The target is a TfuA-like core domain-containing protein from Methanomicrobiales.

Target sequence: MRRLNVVVFIGPSLDLATAGSILPDAVFLPPVKRGAAAATENADVMVIIDGVFFQNEAVGHRELLGVMKSGVKVYGSSSMGALRASELDTLGMIGVGKIYHQYKSGEIIADDEVGLVYDTETGMALSEPMVNMRASFSKALEKSVITKEEEASLLKACKAIYYPDRTYRRVIRDADIAADTKERLLSWIKDNAVDQKRLDAIECLNVVRALL

Starting binder: DDDDDFDDDPDDPRRRLLLKLVRIGRKIRRERIAENGDDDDDGDGDYDLDLDLSDIKKYLSPEEYENVKKLLDKKHGRVHFRFSPFQIEIEVE

Co-folded model of the target and the binder:
Amino acid sequence: MRRLNVVVFIGPSLDLATAGSILPDAVFLPPVKRGAAAATENADVMVIIDGVFFQNEAVGHRELLGVMKSGVKVYGSSSMGALRASELDTLGMIGVGKIYHQYKSGEIIADDEVGLVYDTETGMALSEPMVNMRASFSKALEKSVITKEEEASLLKACKAIYYPDRTYRRVIRDADIAADTKERLLSWIKDNAVDQKRLDAIECLNVVRALL
Amino acid sequence: DDDDDFDDDPDDPRRRLLLKLVRIGRKIRRERIAENGDDDDDGDGDYDLDLDLSDIKKYLSPEEYENVKKLLDKKHGRVHFRFSPFQIEIEVE
């Protein structure tokens, strides 16, 4: 059986120890920058999880189309990968995960949904992306911790907060909901927050693992 | 009671220091944009900011200063920020 060469662009969405346990023979590279996908040689499968969102350095649609035309299978999830897959899936890119489907359906539109503050030395996020908060509040609704009206108020408060300032404490403080609900939700979040970027990255790597 | 202190995580001191540095970098960015006389022009573009300890000292308590100094002295005494509408990167250099 021929071994497939897998390259994964990843950073804050999933730790390398977990990623390596799923795909031990994959090459893991930092969040994708413009030119990096095209410059990668000998890939059979390319997985885009994380990327840089700076205007001059974000991986472009033409670059990814070129990679796919060369015969590389391109997967995307979680962050930059989910956004690009939602834009290019009709042209052959393969989107995986809840965030990809949310972009594809129009449930989320803005790039700031995945936006965050990133420590380049450790590869860790320092802020909470709105897509994770959406997932956490959806779980809170499902578990009857909050009502549908309260969920809407929390998402409105989150949207009004500039992305680097988004934390559970700040969003819950600012939401137009009762004080006892704020206290209950803040306590519940400590053990129940959903890291949707992480879940989607794991799902994507397992989809790729199944090809090998 | 400042919003800056609302979200401290006492169990991760590196994260707390880096978030403090991000808040300081954002303040300095705003001040430098304001000094150019046009607060309206520059909300949406990328912005690079490279600072040393002398640039940030006035924003730090004495305890914070010592912790930041220790952090920066492990490298070359600088912190670099890249700001965009959707991402901030911080790097100790």

Every structure and binding outcome here is a computed prediction, and nothing has been measured.

What does R15L/L18Y do to the starting binder, our first reference? Both residues sit in its second helix against the target's Leu126. Arg15 also hydrogen-bonds to that residue's backbone, and Leu18 touches the target's Asp119.

Result: The mutant scores below the reference and is dropped. The model cannot place it reliably. Leucine cannot make arginine's side-chain hydrogen bond and tyrosine may be too bulky, so either could be responsible.

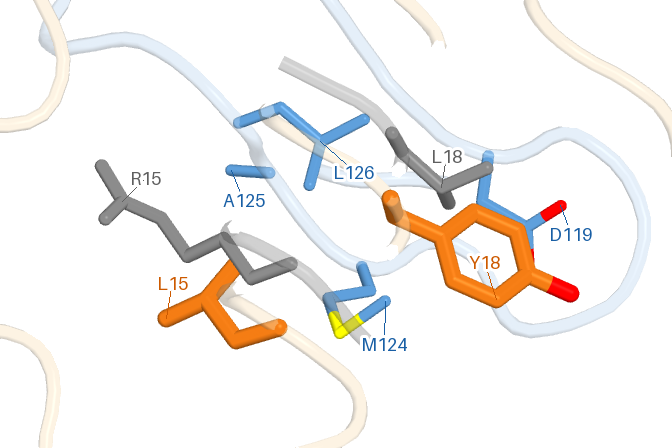
R15L/L18Y near the target's Asp119 and Leu126, with old side chains gray, new ones orange and target residues blue. Throughout, dashed lines are the polar contacts of just the one model drawn; the text follows the consensus of the predictions, so the two can differ.

How does K75M/R82F fare? The binder's loop residue Lys75 grazes the target's Glu121. Arg82, on its second strand, lies against the target's Phe54 and forms a salt bridge with Glu57.

Result: Predicted affinity is about unchanged, and the reference stays. Met75 makes no lasting contact, while Phe82 still meets the target's Phe54. The salt bridge seems dispensable, though contacts gained elsewhere may offset its loss.

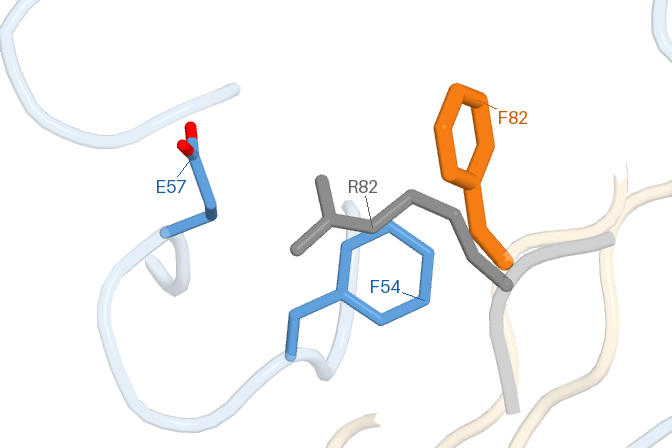
R82F beside the target's Phe54 and Glu57.

What about E89N/I90R, on the binder's third strand? Glu89 rests on the target's Phe54, Tyr118 and Thr120, and Ile90 pairs its backbone with the latter two.

Result: Predicted affinity falls sharply, no dependable pose emerges, and the mutant is discarded. A shorter side chain at 89 or a charge at 90 may disrupt the strand pairing.

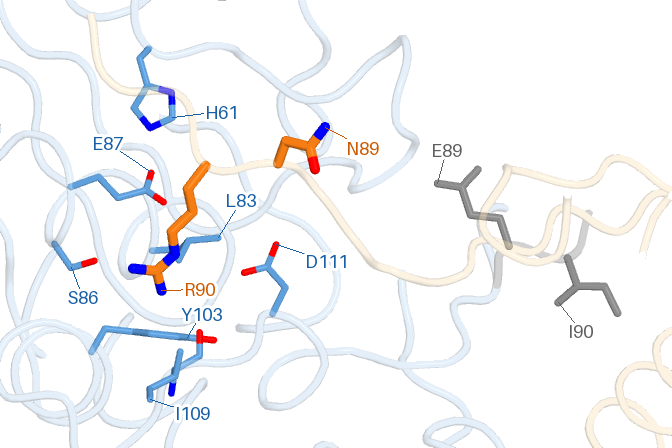
E89N/I90R laid onto the earlier pose, with target residues including His61, Tyr103 and Asp111.

What follows from L19I/Q87E? The binder's helical Leu19 touches the target's Leu126. Gln87, on the third strand, contacts the target's Phe53 and Phe54 and hydrogen-bonds to the Phe53 backbone and, through its own backbone, to Tyr163.

Result: The mutant scores above the reference and replaces it. Ile19 keeps its partner. Glu87 retains those hydrogen bonds and adds one to the target's Tyr118, as does the binder's Glu89. A carboxylate accepts hydrogen bonds well from tyrosine, which may help, but neither mutation is tested alone.

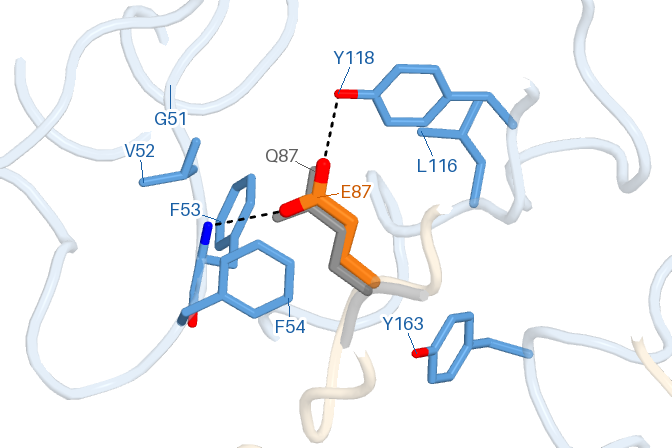
Q87E among the target's Phe53, Phe54, Tyr118 and Tyr163.

What does E89Q do by itself? The binder's Glu89 lies against the target's Phe54, Tyr118 and Thr120 and now hydrogen-bonds to Tyr118.

Result: Predicted affinity rises, and this becomes the reference. Gln89 makes the same contacts, so they do not explain the gain. A neutral amide may be easier to bury against aromatic rings than a charge.

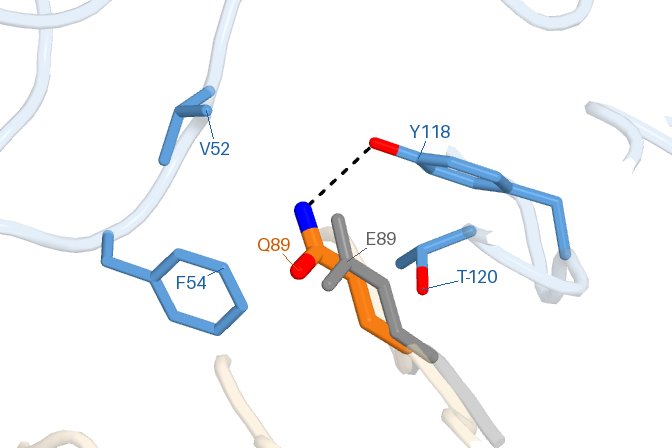
E89Q next to the target's Phe54, Tyr118 and Thr120.

How does P85L/E87V compare? The binder's Pro85, in the turn before the third strand, brushes the target's Tyr163. The Glu87 side chain hydrogen-bonds to the target's Tyr118 and Phe53 backbone.

Result: This mutant is less likely to bind, by the model, and is set aside. Leu85 adds no contact, and Val87 touches both partners but cannot form those bonds. Their loss is a plausible cause, as is removing proline from the turn.

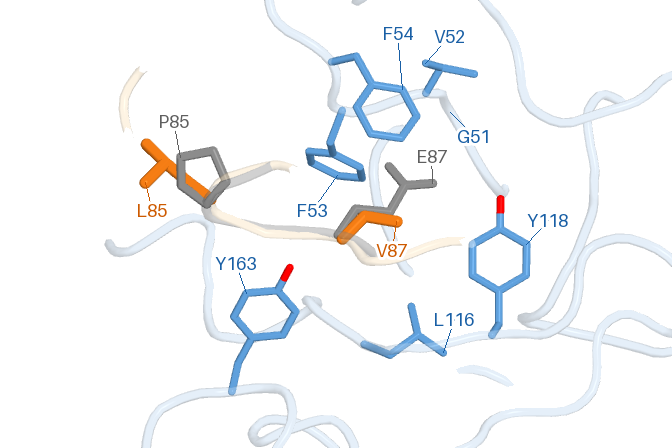
P85L/E87V with the target's Phe53, Tyr118 and Tyr163.

What happens with D8E/I19V/R82S/I90L? In the binder, Asp8 on the first helix skims the target's Arg169, and Ile19 touches Leu126. Arg82 meets the target's Phe54 and Glu57, close to the like-charged Lys33. Ile90 pairs with the target's strand and rests on Asp119.

Result: Predicted affinity is lower, so the reference holds. Glu8 and Val19 keep their contacts, Ser82 loses the salt bridge, and Leu90 stays paired but leaves the target's Asp119. R82F gave up that bridge without evident cost, so reduced packing may matter more.

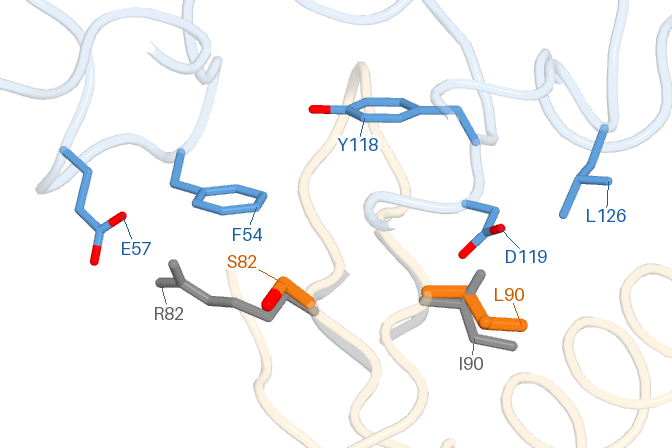
R82S and I90L with the target's Phe54, Glu57, Tyr118 and Asp119.

Does D12H matter? Asp12, in a binder loop, only just reaches the target's Met124.

Result: The mutant scores level with the reference and is not kept. His12 is equally peripheral, which probably explains the indifference.

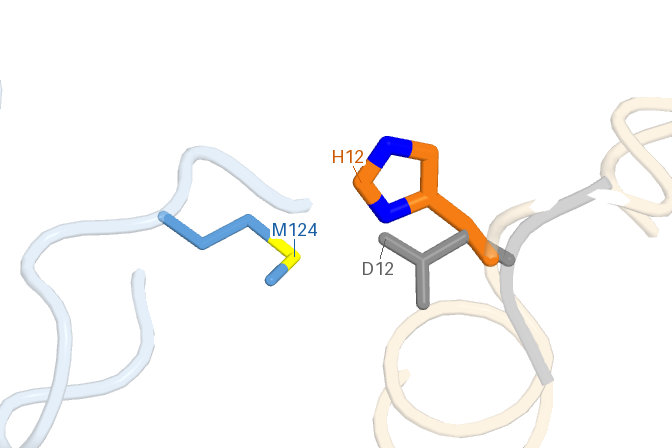
D12H near the target's Met124.

What comes of V22L/F83Y? Val22, in the binder's second helix, sits on the target's Val117, and Phe83, on its second strand, grazes Phe54.

Result: Predicted affinity falls, and the mutant is dropped. Both new residues keep their partners, but the binder's Phe86 loses its backbone bond to the target's Leu116, and Arg26 leaves Pro164. Either larger side chain may nudge the binder out of position.

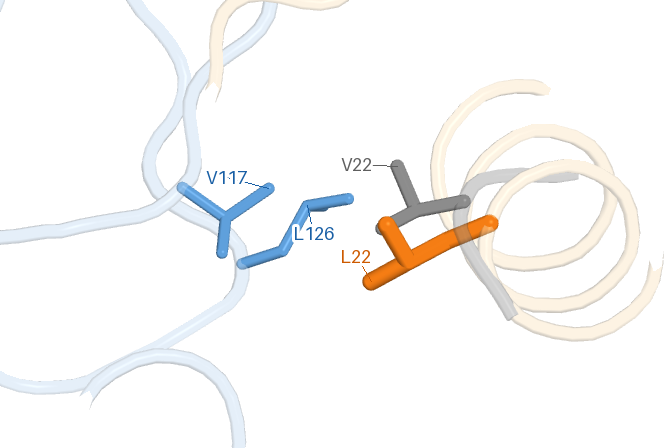
V22L beside the target's Val117 and Leu126.

What does S84I/P85Y do? Ser84, on the binder's second strand, touches the target's Phe54 and makes a backbone hydrogen bond to Tyr163, which Pro85 lightly contacts.

Result: The mutant scores far below the reference and is discarded. No reliable pose is found. Two bulky residues may crowd the interface or distort the turn.

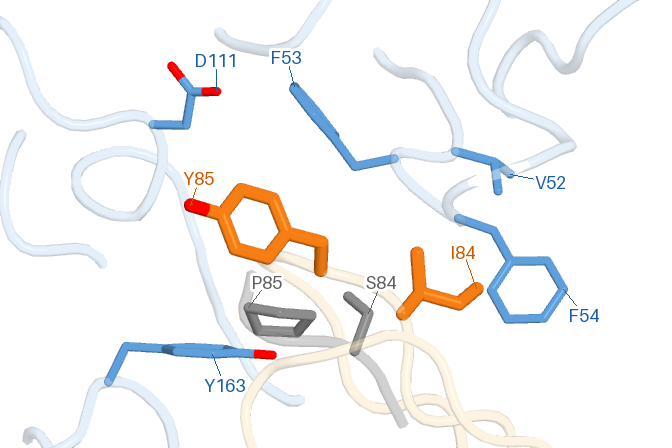
S84I/P85Y among the target's Phe53, Phe54 and Tyr163.

And S84N alone? It changes the same binder serine, lying between the target's Phe54 and Tyr163.

Result: Predicted affinity is lower, and serine stays. Asn84 keeps both contacts and even adds a hydrogen bond to the target's Phe53 backbone, so the contacts do not account for the drop. Together with the isoleucine mutant, this suggests limited room.

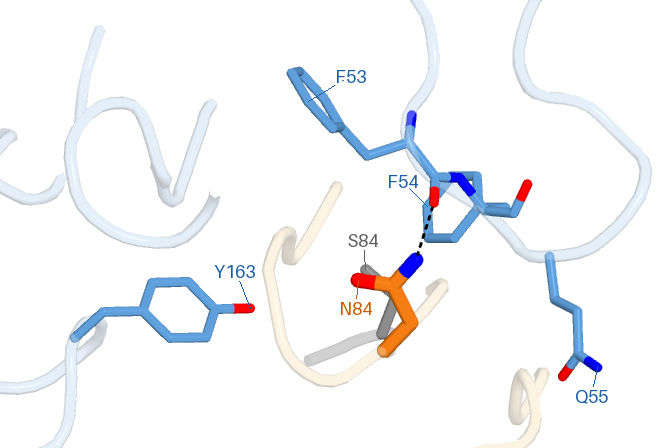
S84N with the target's Phe53, Phe54 and Tyr163.

How does F86Y/E91T perform? Phe86, in the binder's turn, lies on the target's Phe53, Asp111 and Asp112 and pairs its backbone with Leu116. Glu91, on the third strand, scarcely reaches the target's Thr120.

Result: By the model, this mutant is more likely to bind, and it becomes the reference. Tyr86 preserves its contacts, while Thr91 and the Ile90 backbone gain hydrogen bonds to the target's Thr120. Threonine suits strands and may secure the pairing, though tyrosine could contribute too.

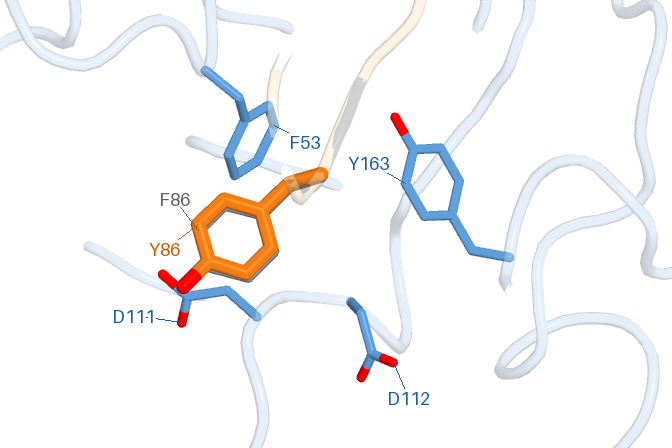
F86Y against the target's Phe53, Asp111 and Asp112.

What is the effect of D5Y/R26V? Asp5, in the binder's first helix, brushes the target's Arg169. Arg26, in the second, lies along the target's Tyr162 and Pro164 and forms a salt bridge with Asp165.

Result: Predicted affinity falls, and neither mutation is kept. Tyr5 remains marginal, and Val26 reaches only the target's Tyr162. Losing arginine's length and charge is the likelier cause.

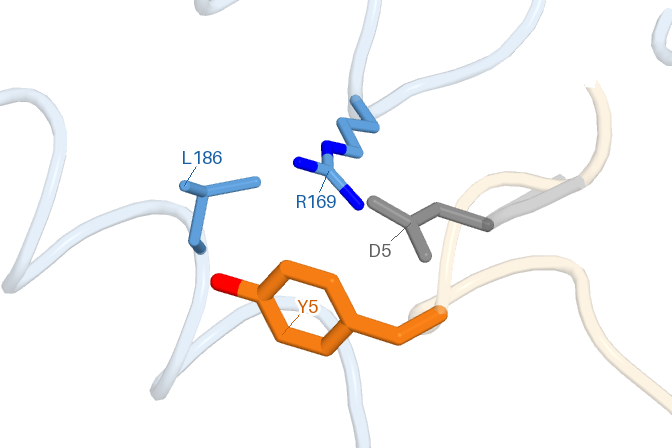
D5Y near the target's Arg169 and Leu186, with the old binder laid onto the new pose.

Where does R26S/K75E/F83V/Q89E land? The binder's Arg26 and Lys75 now form salt bridges with the target's Asp165 and Glu121, respectively. Phe83 grazes the target's Phe54, and Gln89 hydrogen-bonds to Tyr118.

Result: Predicted affinity is much lower, and the reference stands. Both bridges and that hydrogen bond disappear, Val83 stays marginal, and the binder's Val22 leaves the target's Val117. The losses probably add up, and they include undoing the favorable E89Q.

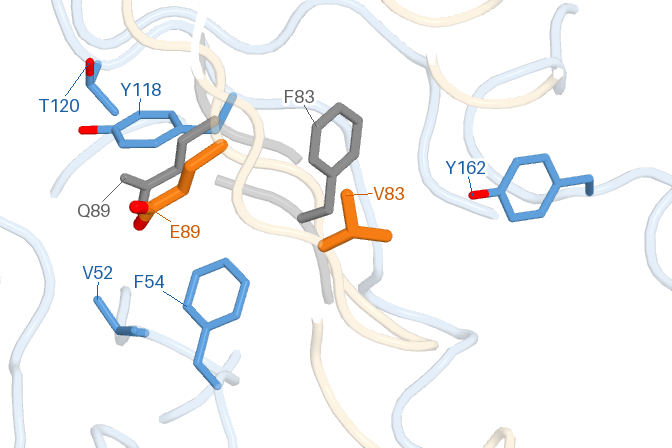
F83V and Q89E with the target's Phe54, Tyr118, Thr120 and Tyr162.

What about R26K/Y86H/E87Q/T91S? The binder's Arg26 contacts the target's Tyr162, Pro164 and Asp165, and Tyr86 contacts Phe53, Asp111, Asp112 and Leu116. Glu87 and Thr91 hydrogen-bond to the target's Phe53 backbone and Thr120, respectively.

Result: The mutant scores below the reference and is dropped. Lys26 keeps the salt bridge but loses its packing, and His86 loses the target's Asp112 and Leu116. Gln87 and Ser91 retain their hydrogen bonds. Keeping charge and polarity seems insufficient when packing is lost.

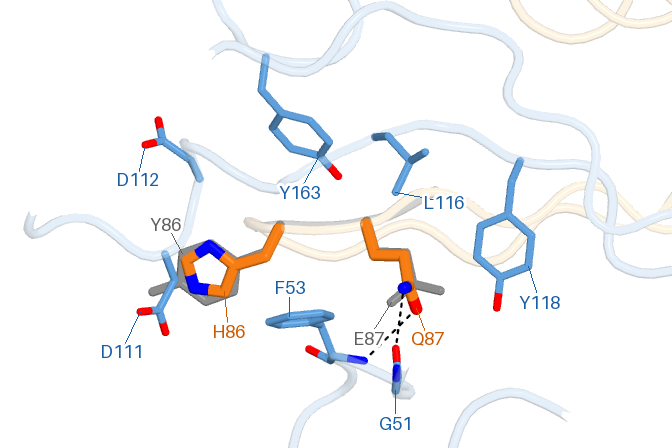
Y86H and E87Q among the target's Phe53, Asp111, Asp112 and Leu116.

What does F6E/P10E/G43R/F83M bring? Phe6, in the binder's first helix, rests on the target's Arg169, and Phe83 skims Phe54. The binder's loop residues Pro10 and Gly43 have no regular partner.

Result: Predicted affinity rises, giving a new reference. Arg43 now lies against the target's Tyr162, Glu6 just reaches Arg170, Glu10 stays free and Met83 stays marginal. The new packing may help, as may negative charge near the target's arginines, but their effects cannot be separated.

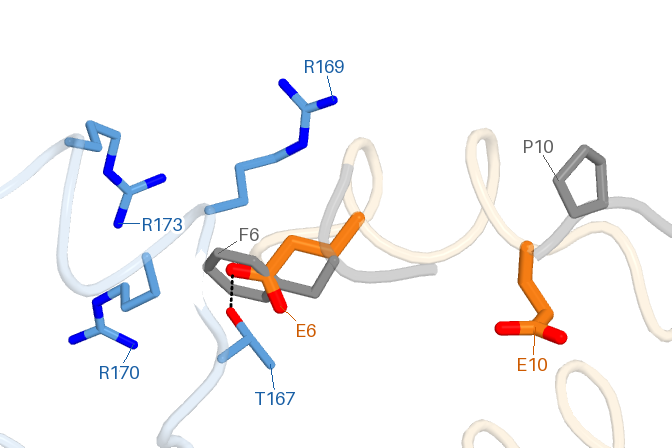
F6E and P10E with the target's Arg169, Arg170 and Arg173.

Does D46E/S54A make a difference? Asp46, in a binder loop, touches the target's Phe54 and Gln55 and hydrogen-bonds to the Gln55 backbone. Ser54, in the binder's third helix, has no steady partner.

Result: Predicted affinity barely moves, and the reference stays. Glu46 reproduces the aspartate's contacts, and Ala54 makes no lasting ones.

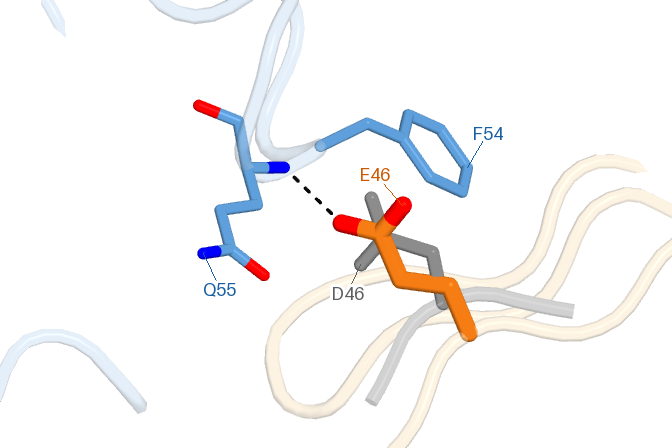
D46E beside the target's Phe54 and Gln55.

How does D12N/D46E fare? The binder's Asp12 grazes the target's Met124, and Asp46 sits against Phe54 and Gln55.

Result: The mutant scores about the same as the reference and is not adopted. Contacts at both positions persist, again suggesting that position 12 is tolerant and that either acid serves at 46.

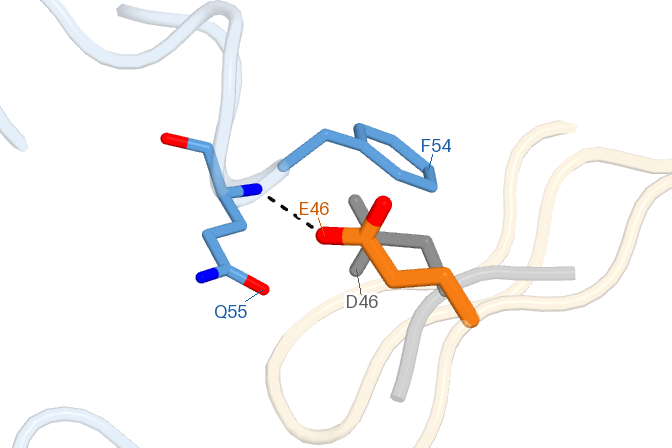
D46E with the target's Phe54 and Gln55.

The best design carries F6E/P10E/L19I/G43R/F83M/F86Y/Q87E/E89Q/E91T. Its predicted affinity is far higher than the starting binder's, and its interface is modelled with confidence.

Final binder: DDDDDEDDDEDDPRRRLLIKLVRIGRKIRRERIAENGDDDDDRDGDYDLDLDLSDIKKYLSPEEYENVKKLLDKKHGRVHFRMSPYEIQITVE

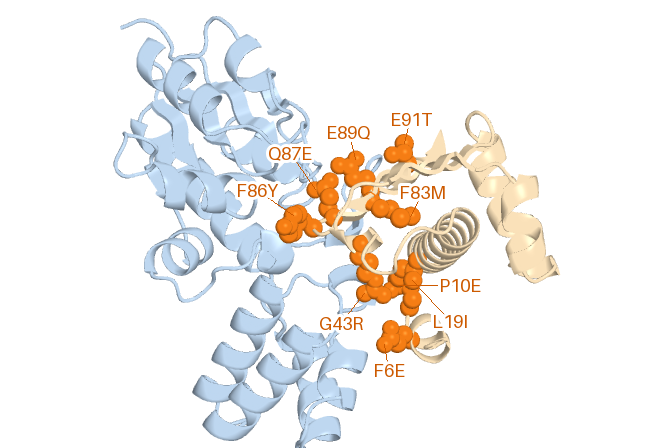
The final complex, with the target pale blue, the binder pale orange and side chains that differ from the start as orange spheres.

The predictions favor a binder whose residues 86 to 90 pair their backbone with the target's Leu116, Tyr118 and Thr120. Around this pairing they favor a small serine at binder position 84, proline at 85, a large aromatic at 86, a hydrogen-bonding glutamate at 87, isoleucines at 88 and 90, neutral glutamine at 89 and threonine at 91. Only the preferences at 84 and 89 rest on single mutations.

On the binder's second helix, the model favors aliphatic residues at 18, 19 and 22 over the target's Leu126 and Val117. Arginines flank them, with 14 reaching the target's Asp119 and Glu121, 15 the Ala125 backbone, and 26 Asp165. Further out, binder acids face the target's Arg169 and Arg173, Arg43 meets Tyr162, and an acid at 46 meets Gln55.

The predictions argue against enlarging binder position 84 or restoring a charge at 89. Less certainly, they disfavor added bulk at 18 or 22, a charge at 90, a nonpolar residue at 87 and shortening Arg26.